# Fitting a nanobody to an acidic site on a cupin

How does a binder grip a surface rich in negative charge? This site on a cupin from Bifidobacterium breve mixes aspartates and glutamates, which are costly to strip of water, with neutral polar groups and scattered hydrophobic side chains.

Target sequence: MPVSPIISRYDGEGLQAGYRNDKWVVCIKNWKPDNDLDGLKHLEIHHQTDEQFILISGKAILITAEITEDNGFDLKLTKLEPGVLYTVPVDGWFFTILEKETKMMIIQDSGCTAENSEYRDLNEAELNLIRAQTRELFS

Starting nanobody: QVQLVESGGGLVQVGGSLRLSCVVSGSTLILGRRGWYRQAPGKRREMVADIKSNGRTKYAGSVKGRFTISRDNAKKTSYLQMNNVKPEDTGVYYCRLLSRGPYWGQGTQVTVSS

All structures here are computed rather than measured, so every effect on binding is a prediction. Residues are numbered sequentially along each chain, without an antibody numbering scheme. Each step makes substitutions in the best binder so far, called the reference.

## The CDR3 edge and neighboring CDR1

Step 1. Binder Leu98, in CDR3, rests against target Ile67. What does L98V do?

Result: Predicted affinity is essentially unchanged, and the reference stays. Valine leaves Ile67 and only grazes target His47 and Trp93. A new hydrogen bond from binder Ser99 to target Glu118 may offset contacts lost elsewhere.

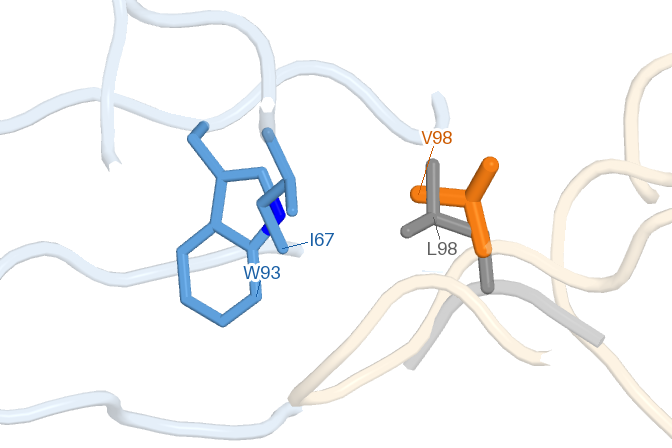
L98V, with the old side chain gray, the new one orange, and target Ile67 and Trp93 blue. The close-ups each come from a single predicted structure, whose polar contacts are dashed; the description keeps to bonds found in a majority of the models.

Step 2. Binder Pro102, also in CDR3, touches target Ile67 and Asn71. What follows from P102L?

Result: P102L is expected to enhance affinity and joins the reference. Leucine meets target Glu69, and binder Ser99 gains a backbone hydrogen bond to target Trp93. Removing proline's constraint may let the loop settle better.

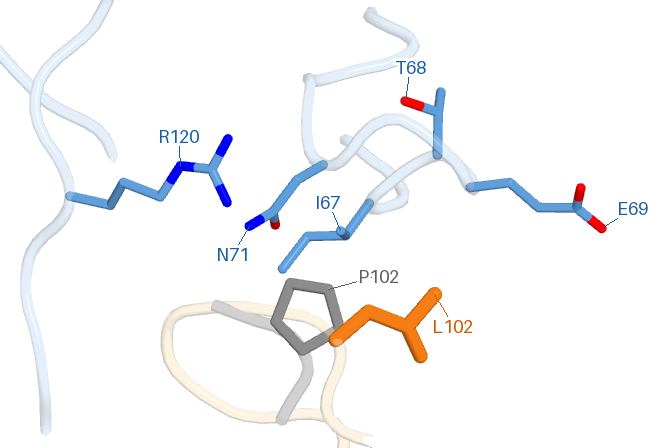
P102L beside target Ile67, Glu69 and Asn71.

Step 3. In CDR1, binder Leu31 now contacts target His47 and Asn116. How does L31Y fare?

Result: Enhanced affinity is expected, and tyrosine is carried forward. It keeps both partners and adds target Gln48, probably because its long, polar-tipped side chain spans this polar patch.

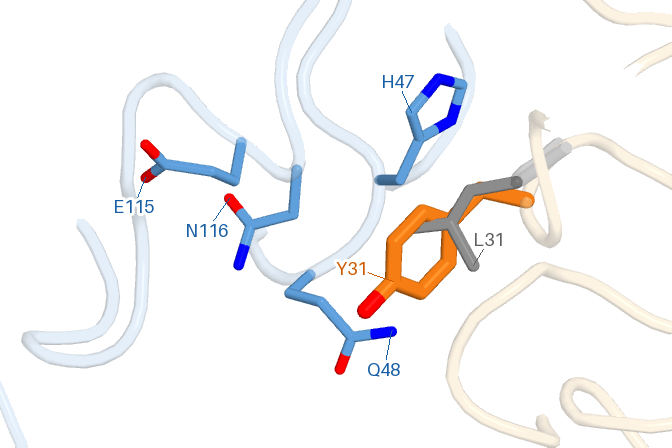
L31Y beside target His47, Gln48 and Asn116.

Step 4. Binder Leu29, in CDR1, lies against target Glu118, and binder Leu98 against target Ile67. What happens with L29P plus L98F?

Result: The pair is expected to reduce affinity and is dropped. Proline retains Glu118, but phenylalanine loses Ile67, and binder Ser53 loses a hydrogen bond to target Asp91. These losses may outweigh gains that include a salt bridge from binder Arg96 to target Glu69.

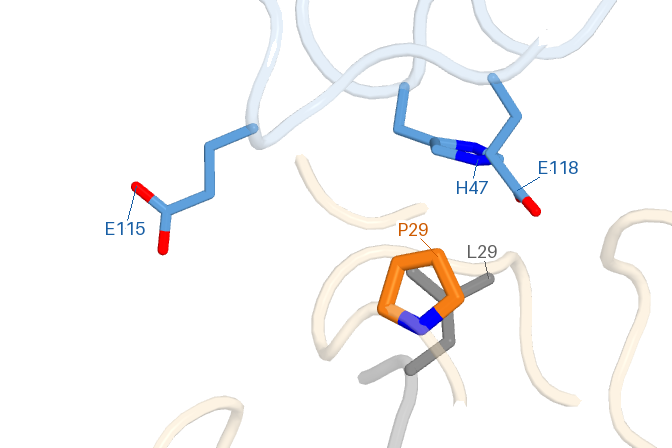
L29P near target His47, Glu115 and Glu118.

## Around target His47, Val90 and Asp91

Step 5. Binder Gly32, in CDR1, brushes target His47 and Asp91, while binder Asn54, in CDR2, contacts target Val90. What do G32P and N54T do together?

Result: They are expected to reduce affinity greatly, so neither is kept. The binder cannot be placed reliably, leaving no contacts to explain the loss.

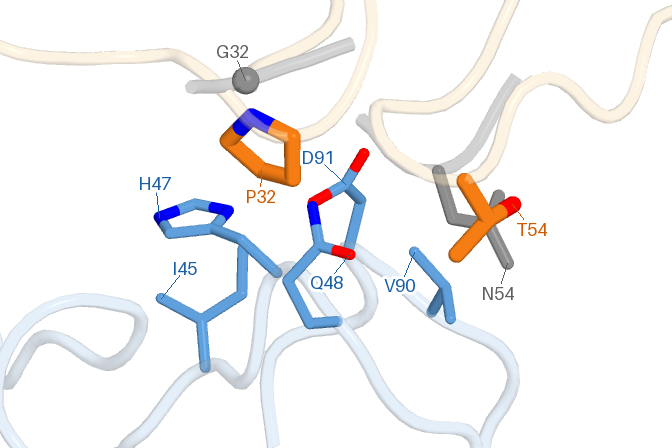
G32P and N54T laid onto the earlier design's pose, near target His47, Val90 and Asp91.

Step 6. Binder Lys52, in CDR2, leans on target Val90. What is the effect of K52D?

Result: Reduced affinity is expected, and lysine stays. Aspartate still touches Val90 but sits near target Asp91, where like charges probably repel. The salt bridge from binder Arg33 to target Glu66 also disappears.

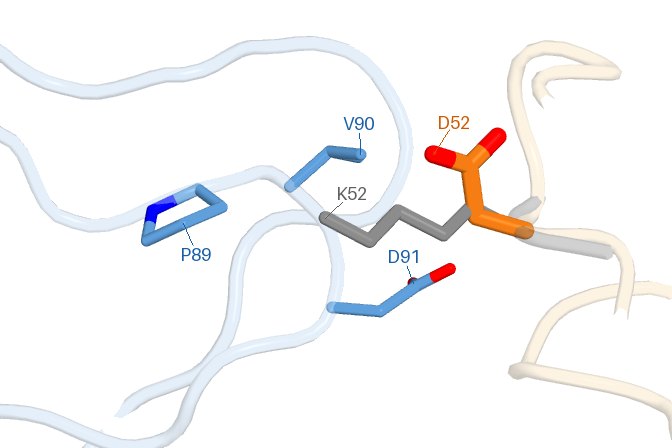
K52D beside target Pro89, Val90 and Asp91.

Step 7. Binder Tyr31 covers target His47, Gln48 and Asn116, and binder Leu102 now has a backbone hydrogen bond to target Asn71. What about Y31K with L102P?

Result: A large reduction in affinity is expected, and the reference stands. No dependable binding arrangement emerges. Both earlier gains are removed together, so their shares of the loss are unknown.

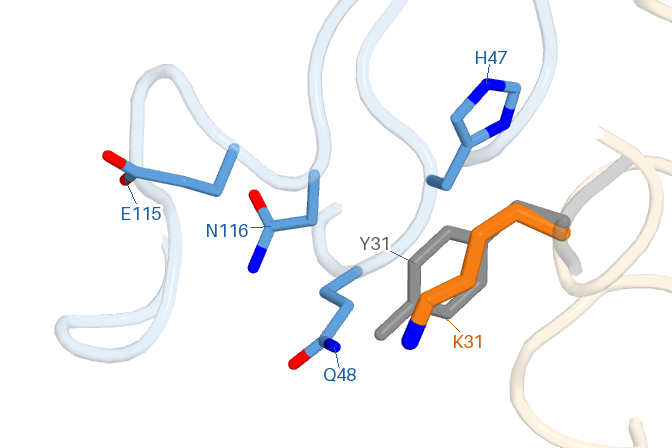
Y31K with target His47, Gln48 and Asn116.

Step 8. Binder Asn54 sits against target Val90. How does N54H compare?

Result: Histidine is expected to reduce affinity sharply and is discarded. It still touches Val90, and binder Lys52 even gains a hydrogen bond to that residue's backbone. The contacts do not explain this outcome.

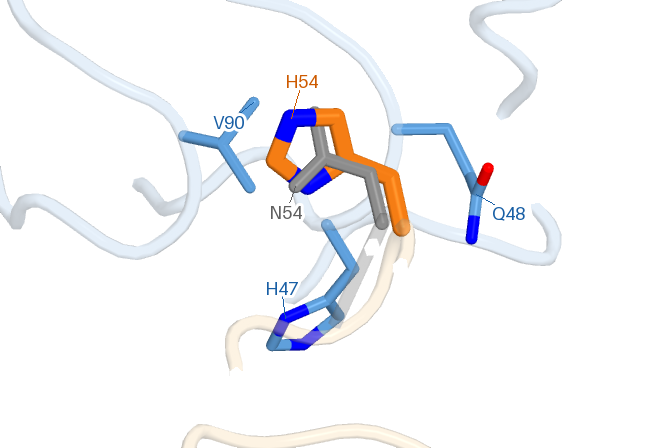
N54H near target His47, Gln48 and Val90.

Step 9. Binder Tyr31 spans target His47, Gln48 and Asn116. What does Y31A change?

Result: Affinity is expected to fall, so tyrosine remains. Alanine touches only His47, apparently being too short to reach the others.

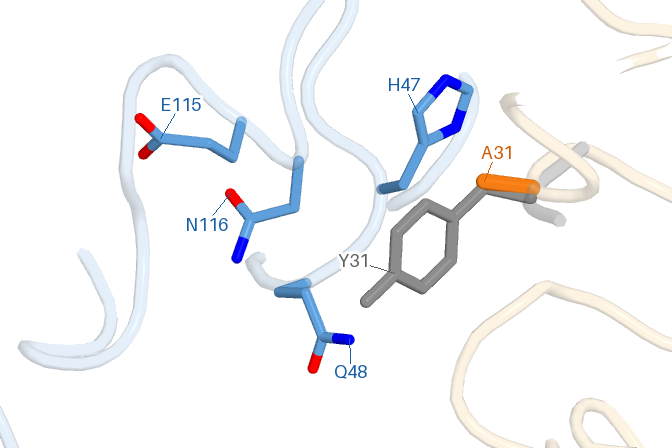
Y31A beside target His47, Gln48 and Asn116.

Step 10. Binder Gly32 makes only glancing contact with target His47 and Asp91. What comes of G32R?

Result: G32R is expected to reduce affinity greatly and is not kept. The complex cannot be modeled with confidence. Despite the acidic surroundings, there may be no room for arginine.

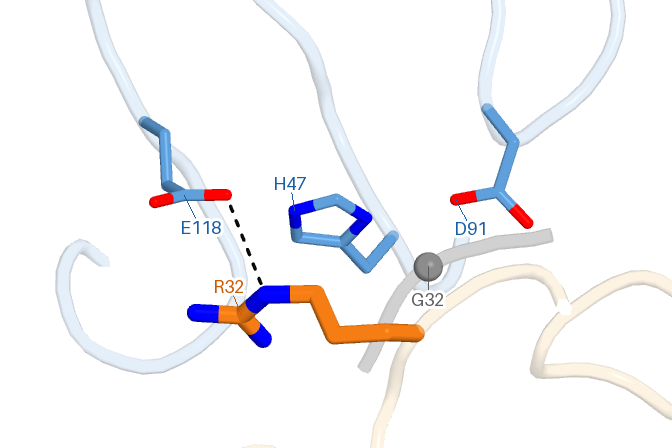
G32R near target His47, Asp91 and Glu118.

## From target Asn71 across to His47

Step 11. Binder Tyr31 contacts target His47, Gln48 and Asn116, while the backbone of binder Leu102 bonds to target Asn71. How do Y31L and L102Y fare together?

Result: The combination is expected to reduce affinity and is set aside. Binder Tyr102 keeps the bond and lies along target Ile67, Thr68 and Glu69, but binder Leu98 loses Ile67 and binder Leu31 misses Gln48. Step 3 suggests that giving up Tyr31 contributes.

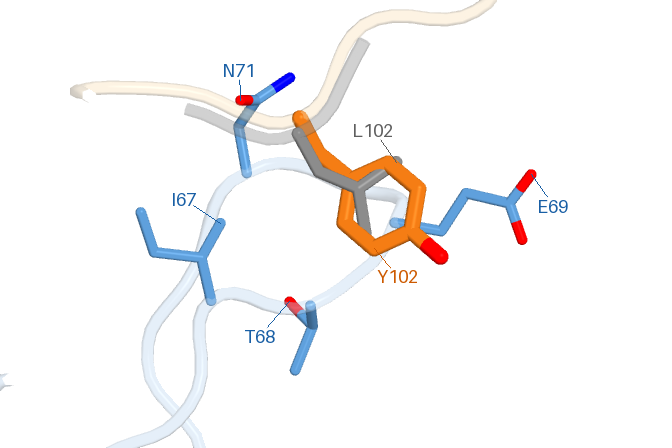
L102Y beside target Ile67, Thr68, Glu69 and Asn71.

Step 12. Binder Gly32 lies just within reach of target His47 and Asp91. What does G32E do?

Result: Sharply reduced affinity is expected, and glycine stays. No reliable placement is found. Since either charge fares badly, this position probably needs glycine's small size or backbone freedom.

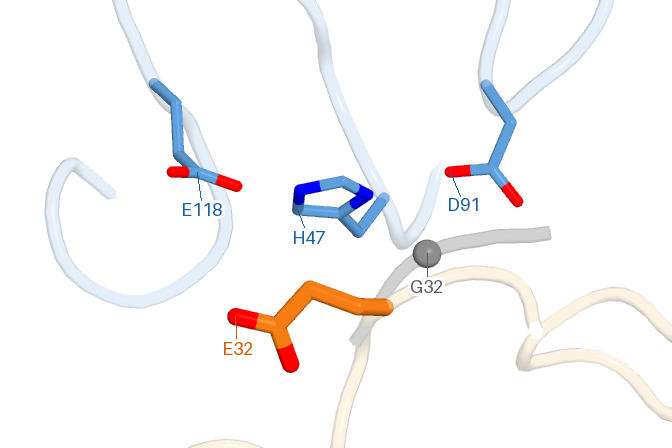
G32E near target His47, Asp91 and Glu118.

Step 13. Binder Ser53, in CDR2, touches target His47 and hydrogen-bonds to target Asp91, while its backbone bonds to target Gln48 and Asp91. What follows from S53A?

Result: Alanine is expected to reduce affinity greatly, so serine remains. The binder's position becomes uncertain. Only a hydroxyl is removed, suggesting that its bond to Asp91 anchors the loop.

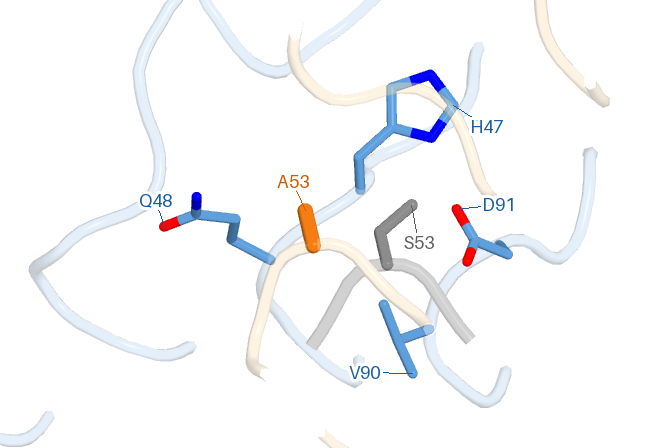
S53A beside target His47, Gln48 and Asp91.

Step 14. Binder Leu29 meets target Glu118, and binder Leu98 meets target Ile67. What happens with L29A plus L98P?

Result: Predicted affinity drops steeply, and both are discarded. No trustworthy complex emerges. Lost packing or a proline-distorted CDR3 could be responsible, but neither substitution is tested alone.

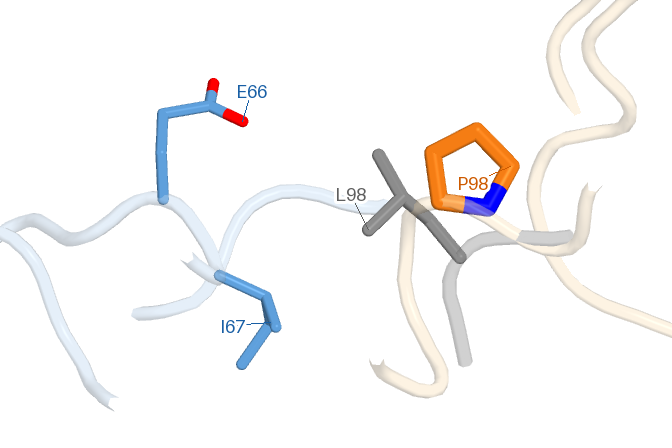
L98P near target Glu66 and Ile67.

Step 15. Binder Tyr31 rests on target His47, Gln48 and Asn116. How does Y31H compare?

Result: Histidine is expected to reduce affinity, leaving the reference unchanged. It contacts only His47, which suggests that an aromatic ring without tyrosine's reach is insufficient.

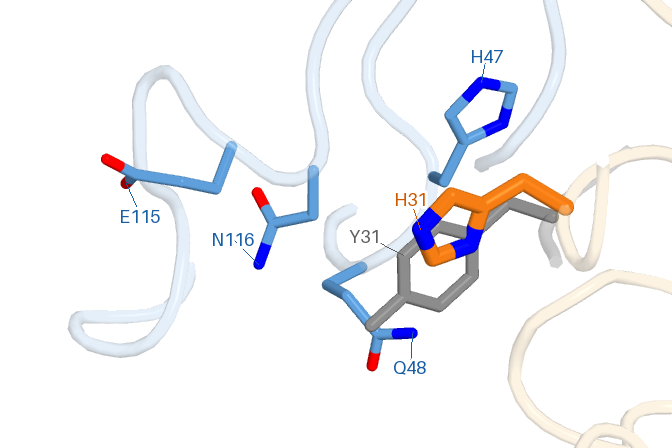
Y31H beside target His47, Gln48 and Asn116.

## The flanks at target Val90 and Glu118

Step 16. Binder Lys52 contacts target Val90. What is the effect of K52I?

Result: A reduction in affinity is expected, and isoleucine is not adopted. It keeps the Val90 contact, so packing offers no clear explanation. Losing positive charge near target Asp91 may matter.

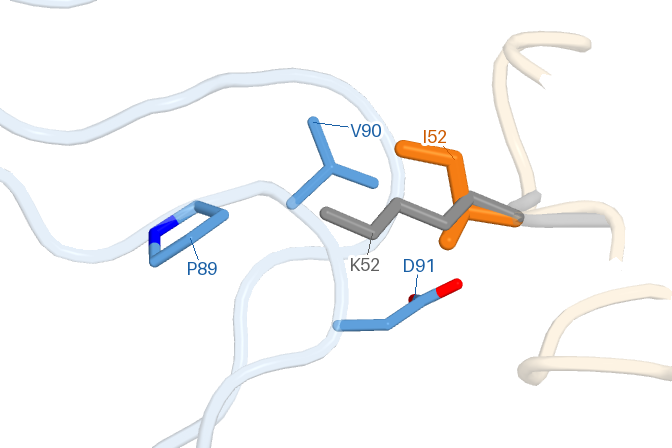
K52I beside target Pro89, Val90 and Asp91.

Step 17. Binder Leu29 touches target Glu118, and binder Lys52 touches target Val90. What do L29Q and K52Y do together?

Result: They are expected to enhance affinity, and both enter the reference. Glutamine stays against Glu118 and adds a hydrogen bond to it, while tyrosine covers target Asp91 as well as Val90. Either could supply the gain, and positive charge at binder position 52 appears dispensable.

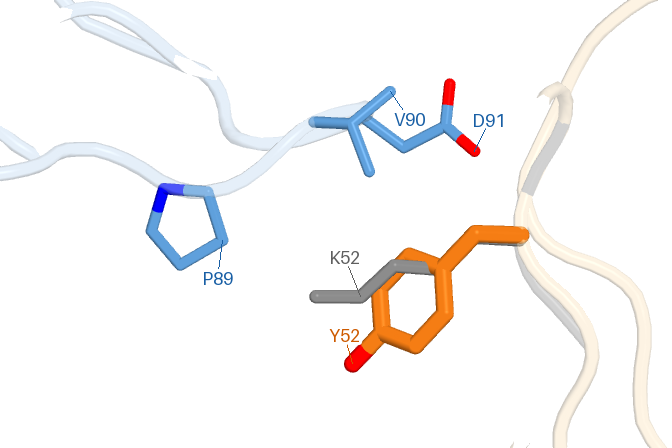
K52Y beside target Pro89, Val90 and Asp91.

Step 18. Binder Tyr31 covers target His47, Gln48 and Asn116. Binder Arg100, in CDR3, touches target Glu118 and hydrogen-bonds to the backbone of target Tyr119, while its own backbone bonds to target Arg120. What about Y31L with R100H?

Result: This pair is expected to reduce affinity and is dropped. Histidine bonds to Glu118 and keeps Arg120 but loses Tyr119. Leucine misses Gln48, as does the backbone of binder Ser53. Given step 3, Y31L probably contributes, while histidine's own effect is unresolved.

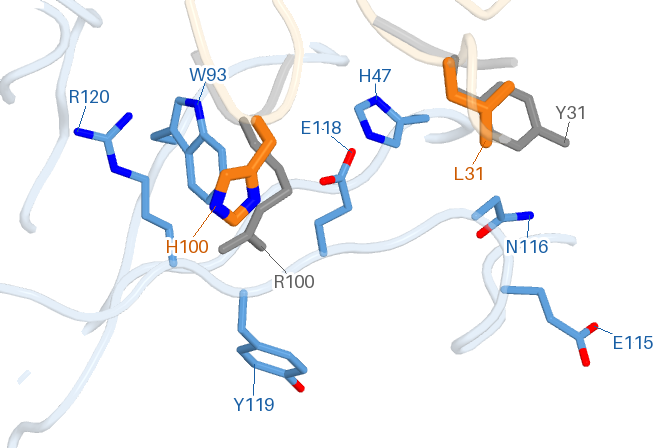
R100H and Y31L with target His47, Asn116, Glu118, Tyr119 and Arg120.

## The whole interface

The best design, from step 17, carries L29Q, L31Y, K52Y and P102L. Together they are expected to enhance affinity greatly over the start, although confidence in the modeled interface is moderate.

Final nanobody: QVQLVESGGGLVQVGGSLRLSCVVSGSTQIYGRRGWYRQAPGKRREMVADIYSNGRTKYAGSVKGRFTISRDNAKKTSYLQMNNVKPEDTGVYYCRLLSRGLYWGQGTQVTVSS

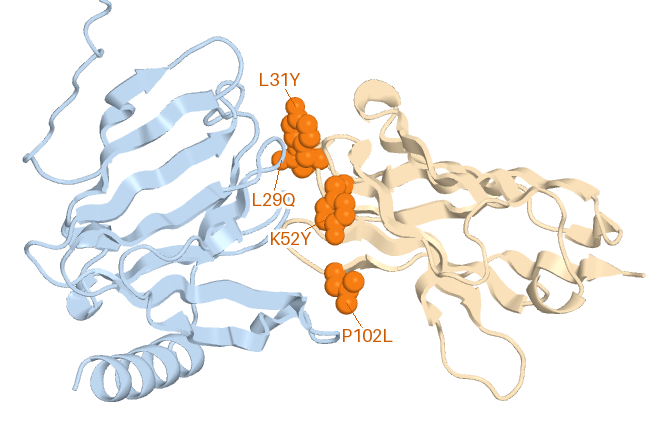
The final complex, with the target pale blue, the binder pale orange and side chains that differ from the start as orange spheres.

The predictions favor a binder built around Tyr31, Gly32 and Ser53: a long aromatic side chain across target His47, Gln48 and Asn116, no side chain at the next position, and a small hydroxyl for target Asp91. They also favor keeping binder Asn54 against target Val90. Binder Gln29 and Tyr52 are supported as a pair, offering a hydrogen bond to target Glu118 and a ring over target Val90 and Asp91.

In the binder's CDR3, leucine is preferred to proline at 102, and either leucine or valine suits 98. Binder Arg100 bonds along the target strand at Tyr119 and Arg120, and in CDR2 binder Arg56 pairs with target Asp50, though neither arginine is tested alone.

The predictions argue against charged side chains at binder position 32, shorter ones at 31, alanine at 53, histidine at 54, and aspartate or isoleucine at 52. Every variant that introduces proline also loses predicted affinity, though always alongside another substitution.